Designing an antibody Fv against the RlmN N-terminal domain

The target was a dual-specificity RNA methyltransferase RlmN N-terminal domain-containing protein from a marine sediment metagenome.

Target sequence: MIIQKEDIKNFTLNELQEEVKNLGVEKYRATQLFDLLYKKGIEDFREMLSLPASFRGLLQENYYINKIELANLSA

Starting heavy and light chains, each numbered sequentially: VH: QVQLQQPGAELVMPGASVKLSCKASGYTFTNFLMHWVKQRPGEGLEWIGEIVPGNGNTNDNQKFKGKATLTVDKSSSTAYMQLSSLTSEDSAVYYCARSLGRSYTSRYMDYWGQGTSVTVSS VL: DIQMTQSPSSLSASLGGKVTITCKASQDLGKRVAWYQHKPGKGPRLLIHYTDLLYPGIPSRFSGSGSGRDYSFSISNLEPVDIATYYCLQYDSGATFGAGTKLELK

All structures and binding outcomes described here were computed, not measured.

The first step combined heavy p.Thr105Arg + light p.Asp52Ala, which, per the model, probably impaired recognition of the target severely. Heavy Thr105, in CDR-H3, had rested against target Glu61, and light Asp52, in CDR-L2, had hydrogen-bonded to target Ser54. Alanine cannot make that side-chain bond, and arginine needs much more room than threonine. The variant could not be placed reliably on the target, so either explanation remained possible. The starting design stayed as the parent sequence.

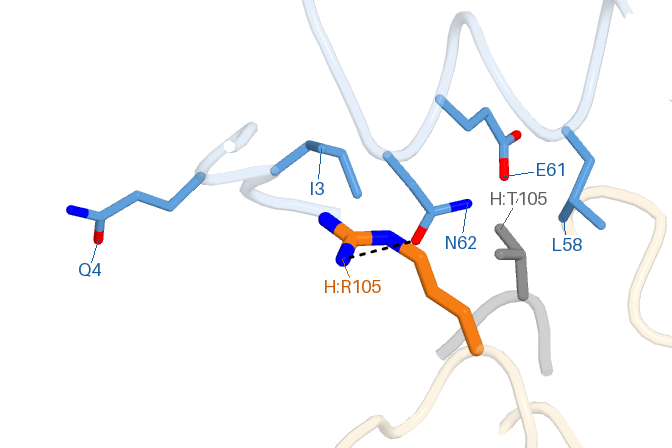
Heavy p.Thr105Arg near target Leu58, Glu61 and Asn62, with the old side chain gray, the new one orange and target residues blue. The close-ups each come from a single predicted structure, whose polar contacts are dashed; a bond that most other predictions lack is treated as absent in the text.

With heavy p.Asn57Val + heavy p.Tyr108Trp, affinity was predicted to rise. Heavy position 57, in CDR-H2, made no lasting contact before or after. In CDR-H3, tyrosine's hydrogen bond to the backbone of target Leu23 gave way to tryptophan packing against target Leu23 and Gly24. Light His49 also gained a bond to that Leu23 backbone, and light Tyr50 settled against target Glu61. The broader ring may have covered this patch better, though its effect was not isolated. Both mutations entered the parent sequence.

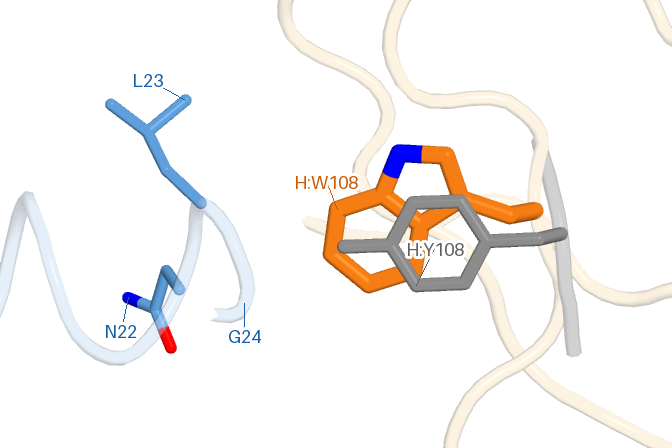
Heavy p.Tyr108Trp beside target Asn22, Leu23 and Gly24.

Following heavy p.Thr105Arg + light p.Tyr50Arg, the modelled complex showed impaired binding. Light Tyr50, in CDR-L2, had lain along target Ser54, Gly57, Leu58 and Glu61, hydrogen-bonding to the last. Arginine kept much of that packing, formed a salt bridge with target Glu61 and added backbone hydrogen bonds with target Ser54, while light Lys31 lost its bond to that serine. Heavy Arg105 hardly reached the glutamate that threonine had packed against. Neither mutation was kept.

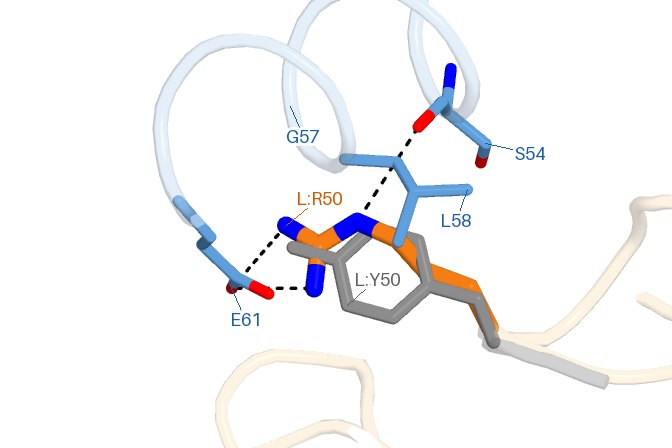
Light p.Tyr50Arg with target Ser54, Gly57, Leu58 and Glu61.

Once light p.His49Met + light p.Leu53Tyr were made, the binder was expected to grip far more loosely than the parent sequence. Light His49, a framework residue, had touched target Gly24 and hydrogen-bonded to the backbone of target Leu23 and Gly24. Light Leu53, in CDR-L2, had sat against target Ser54 and Phe55. No dependable complex emerged. Methionine lacks histidine's polar ring nitrogens, and tyrosine may have crowded the leucine's site. The pair was discarded.

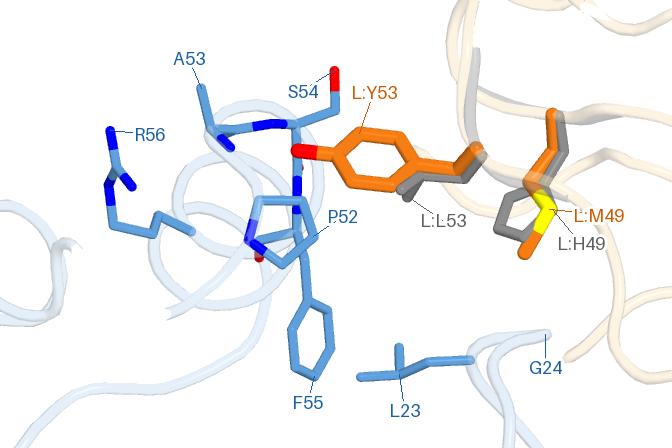
Light p.His49Met + light p.Leu53Tyr, overlaid on the parent sequence's pose, near target Leu23, Gly24, Ser54 and Phe55.

In this model, light p.Tyr50Arg alone appeared to leave the binder no better or worse at binding. Arginine again made the salt bridge to target Glu61 and the backbone bonds with target Ser54, and light Lys31 again lost its bond. Heavy Arg102 and Tyr104 picked up packing against target Asn62 and Ile3, respectively. The gains and losses seemed to cancel, which pointed to heavy p.Thr105Arg as the likely burden in the third step. The parent sequence kept tyrosine.

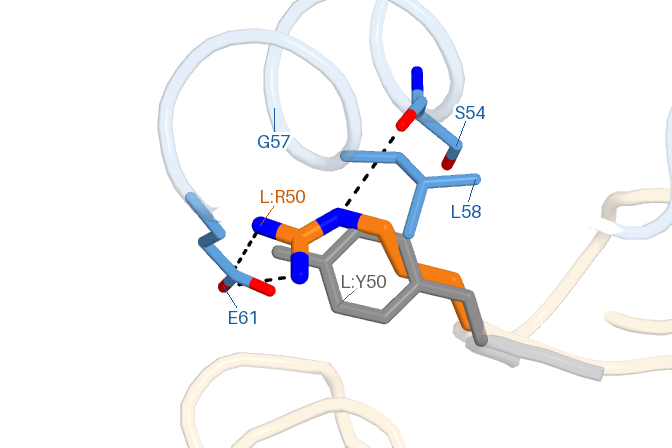
Light p.Tyr50Arg facing target Ser54, Gly57, Leu58 and Glu61.

Per the model, heavy p.Arg102Pro + light p.Met50 substitution, that is, p.Tyr50Met, probably did great harm to recognition. Heavy Arg102, in CDR-H3, had formed salt bridges with target Glu6 and Glu19. Proline removes that charge and restricts the loop's backbone, while methionine lacks the polar group with which both tyrosine and arginine had engaged target Glu61. The variant had no trustworthy placement, the two effects could not be separated, and both mutations were dropped.

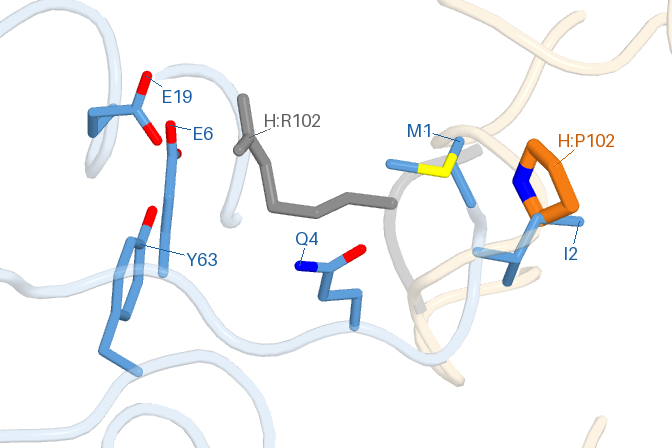
Heavy p.Arg102Pro, overlaid on the parent sequence's pose, near target Glu6, Glu19 and Tyr63.

With light p.Pro56Tyr, predicted affinity held steady. This CDR-L2 proline had lain against the target loop of Gly24, Val25 and Glu26. Tyrosine packed against only target Glu26, but its backbone hydrogen-bonded to that of target Gly24, plausibly using the amide hydrogen that proline lacks. Heavy Leu33 and Arg102 also gained some packing. The exchange brought no net benefit, and proline stayed.

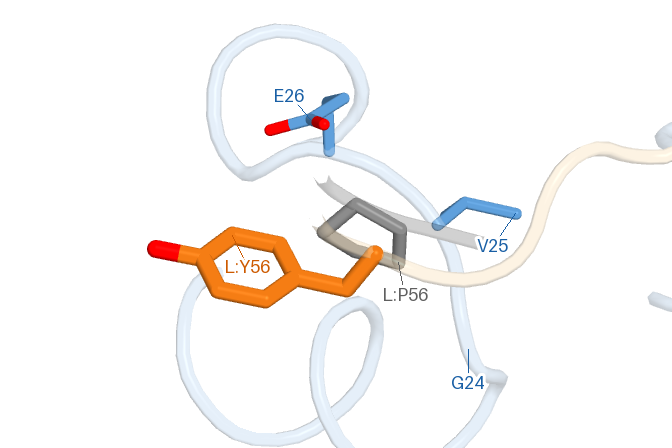
Light p.Pro56Tyr against target Gly24, Val25 and Glu26.

Following light p.His49Arg, the computed binding was severely impaired. Histidine had bonded to the backbone of target Leu23 and Gly24, whereas the arginine variant found no reliable position on the target. Arginine is a good hydrogen-bond donor, so polarity alone was evidently insufficient. The site probably needed histidine's compact shape too, and the parent sequence retained it.

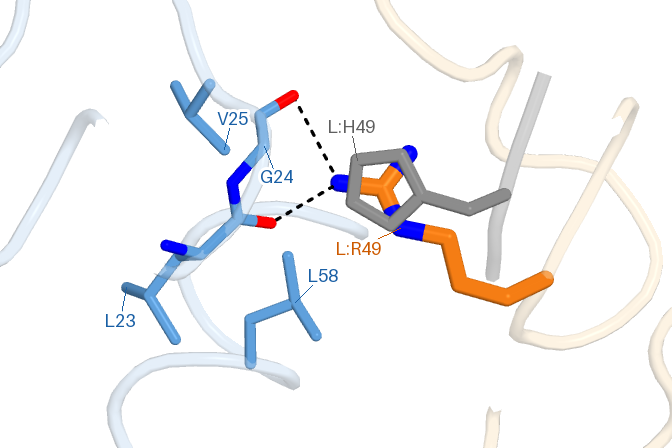
Light p.His49Arg near target Leu23, Gly24, Val25 and Leu58.

Once heavy p.Gly101Leu + heavy p.Arg102Leu were made, the predicted grip was far looser than that of the parent sequence. Heavy Gly101 had only grazed target Met1, but a glycine may let CDR-H3 bend in ways that leucine cannot. Leucine at heavy position 102 could not pair with target Glu6 and Glu19. The model could not settle on a complex, as had happened when this arginine was last replaced, though both times another mutation was present. Neither leucine was kept.

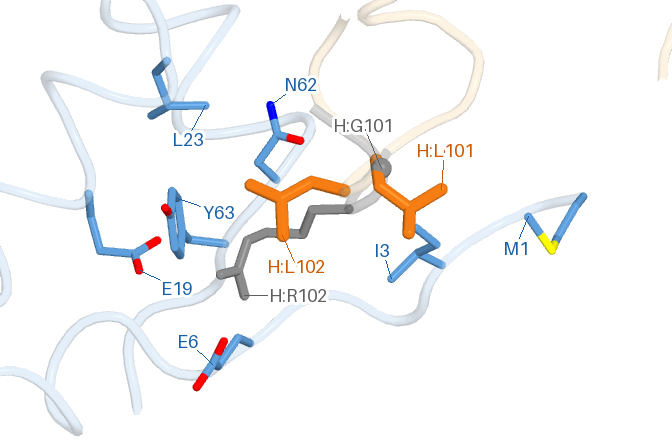
Heavy p.Gly101Leu + heavy p.Arg102Leu near target Met1, Ile3, Glu6 and Glu19.

In this model, heavy p.Gly101Lys + light p.Tyr55Thr appeared to leave the binder worse at binding. Lysine found no stable partner where glycine had brushed target Met1. In CDR-L2, light Tyr55 had covered target Gly24, which the smaller threonine scarcely reached. Hydrogen bonds from light His49 to target Gly24 and from the light Gly57 backbone to target Glu26 also vanished. The ring may have steadied this whole patch, although the lysine could have contributed to the loss. The parent sequence was unchanged.

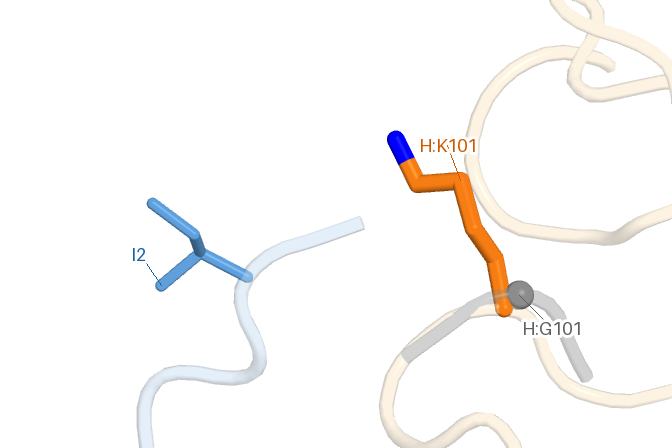
Heavy p.Gly101Lys near target Ile2.

Per the model, heavy p.Trp108Phe probably left recognition intact. Tryptophan had packed against target Leu23 and Gly24, and phenylalanine kept only the glycine contact. The larger ring's extra coverage therefore seemed to matter little. Tryptophan remained in the parent sequence.

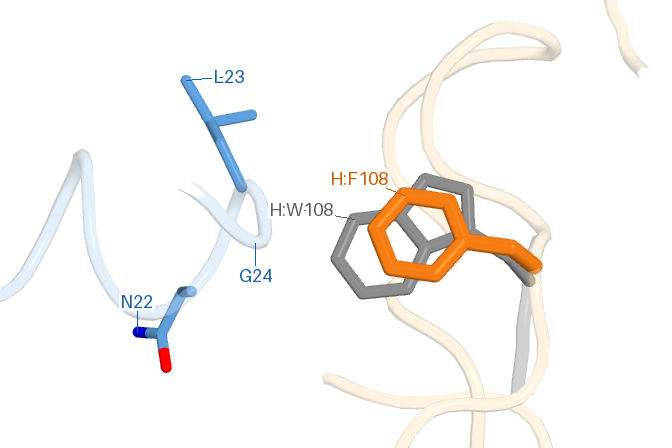
Heavy p.Trp108Phe beside target Asn22, Leu23 and Gly24.

With heavy p.Phe29Ser + heavy p.Leu100Tyr, affinity was predicted to rise greatly. Heavy position 29, in CDR-H1, had no persistent target contact with either side chain. In CDR-H3, heavy Leu100 had touched only target Asn22, whereas tyrosine spread across target Glu19, Asn22 and Leu23 and hydrogen-bonded to the glutamate. Heavy Arg102 also gained packing against target Tyr63. A ring with a polar tip suits such a partly charged helix face, making tyrosine the likelier source of the gain, though an indirect effect of serine was not excluded. Both mutations were carried forward.

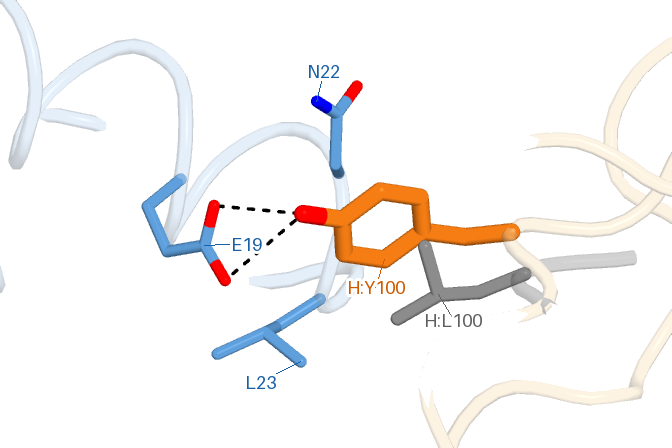
Heavy p.Leu100Tyr against target Glu19, Asn22 and Leu23.

Following heavy p.Ser106Trp + light p.His49Tyr, the model showed badly impaired binding. Heavy Ser106, in CDR-H3, had made only glancing contact with target Leu23, and light His49 had bonded to the backbone of target Leu23 and Gly24. No credible complex was obtained. Both replacements added bulk near the same target residues, so crowding was a plausible cause, and histidine's bonding geometry was lost as well. The pair was set aside.

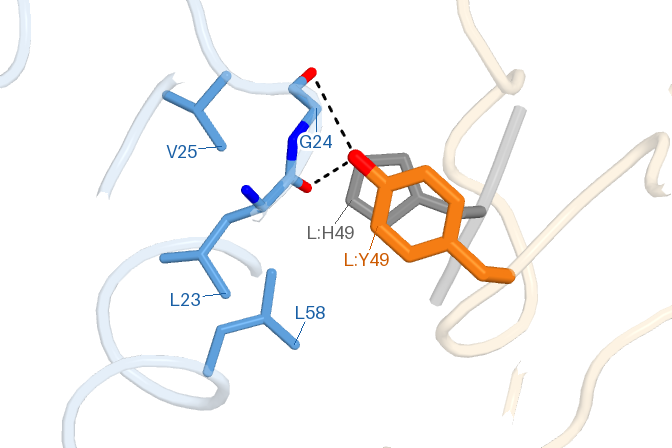
Light p.His49Tyr near target Leu23, Gly24, Val25 and Leu58.

Once heavy p.Trp108Arg was made, the binder was expected to grip more tightly than the parent sequence. Ring packing against target Leu23 and Gly24 was replaced by hydrogen bonds to the backbone of target Asn22 and Leu23. These residues end a helix, where exposed carbonyl oxygens probably suited a positive donor better than a ring. The wider interface shifted too: heavy Asn31 met target Ile3, and heavy Leu33 and Val52 met target Ile2. Heavy Ser103 and Thr105 lost hydrogen bonds to target Asn62, and light Arg32 lost its salt bridge to target Glu61. Arginine joined the parent sequence.

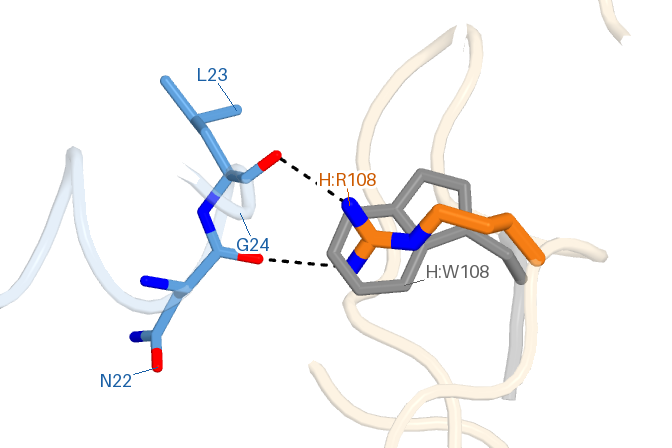
Heavy p.Trp108Arg beside target Asn22, Leu23 and Gly24.

In this model, heavy p.Asn31Trp + light p.Asp52Ser appeared to leave the binder much worse at binding. Heavy Asn31, in CDR-H1, had packed against target Ile3, but tryptophan held no contact. Serine, shorter than aspartate, barely reached target Ser54, and the hydrogen bond was gone. Heavy Leu33, Val52 and Tyr100 lost their packing against target Ile2 and Ile3. Contacts with target Glu61 and Asn62 returned but apparently could not compensate. Either mutation could have been responsible, and neither was kept.

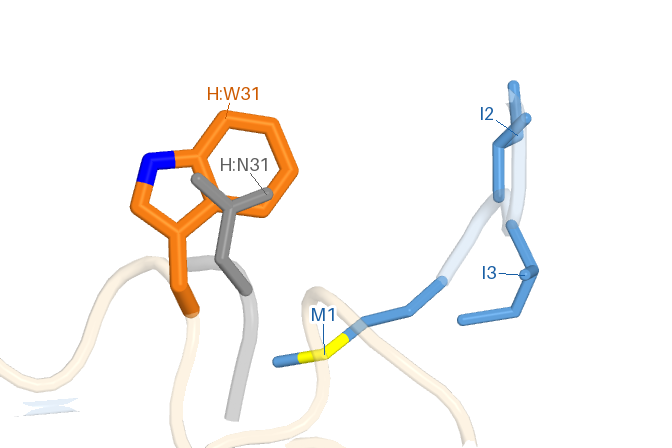
Heavy p.Asn31Trp near target Met1, Ile2 and Ile3.

Per the model, heavy p.Val52Asp probably impaired recognition severely. This CDR-H2 valine had packed against target Ile2, whereas aspartate merely skimmed target Met1. Heavy Asn31, Phe32 and Leu33 also lost their packing, while heavy Ser103 and Thr105 regained bonds to target Asn62. A charge beside a hydrophobic isoleucine likely disrupted the hold on the target's N-terminal segment. Valine stayed.

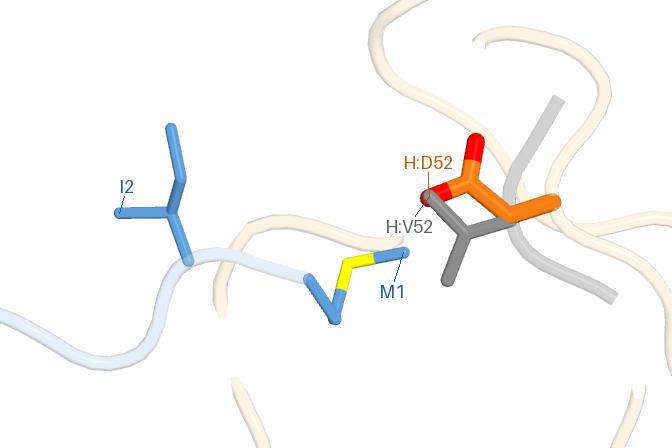
Heavy p.Val52Asp near target Met1 and Ile2.

With light p.Asp52Leu, predicted affinity fell sharply. Leucine still touched target Ser54 but could not hydrogen-bond to it. Heavy Leu33, Val52 and Gly101 also lost contacts with target Ile2, a distant effect that the local change did not readily explain. Together with the alanine and serine variants, this suggested a need for a hydrogen-bond acceptor with aspartate's reach. The mutation was rejected.

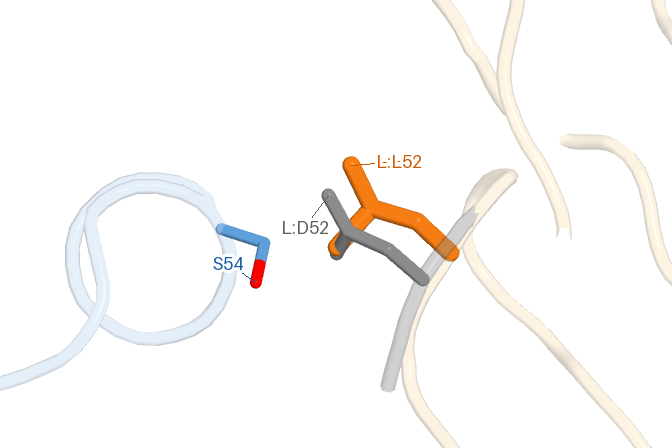
Light p.Asp52Leu beside target Ser54.

The best design was thus the one from the fourteenth step, with a confidently modelled interface and far better predicted binding than the start. It carried heavy p.Phe29Ser + p.Asn57Val + p.Leu100Tyr + p.Tyr108Arg and an unchanged light chain.

Final sequences: VH: QVQLQQPGAELVMPGASVKLSCKASGYTSTNFLMHWVKQRPGEGLEWIGEIVPGNGVTNDNQKFKGKATLTVDKSSSTAYMQLSSLTSEDSAVYYCARSYGRSYTSRRMDYWGQGTSVTVSS VL: DIQMTQSPSSLSASLGGKVTITCKASQDLGKRVAWYQHKPGKGPRLLIHYTDLLYPGIPSRFSGSGSGRDYSFSISNLEPVDIATYYCLQYDSGATFGAGTKLELK

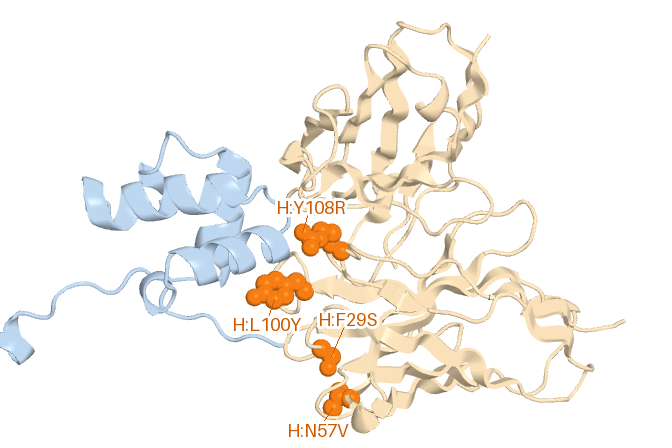
The whole final complex, with the target pale blue, the binder pale orange and side chains that differ from the start as orange spheres.

The predictions favored a binder that surrounded the target's helix end and loop from Glu19 to Glu26. This meant tyrosine at heavy 100 to pack and bond with target Glu19, arginine at heavy 108 to bond with the backbone of target Asn22 and Leu23, and a compact histidine at light 49, probably supported by light Tyr55, at target Gly24. They also favored a positive heavy Arg102 between target Glu6 and Glu19, hydrophobic heavy Leu33 and Val52 against target Ile2, and heavy Gly101 pairing its backbone with target Ile2 and Ile3. On the helix that includes target Ser54, they favored aspartate at light 52 for the hydrogen bond, with light Leu53 packing alongside. Light 50 tolerated arginine and light 56 tolerated tyrosine, without gain.

The clearest changes to avoid were arginine at light 49, a negative charge at heavy 52 and a hydrophobic replacement for light Asp52. Paired mutations also argued, less firmly, against removing heavy Arg102, shrinking light Tyr55, or enlarging heavy positions 31, 101, 105 and 106 or light position 53.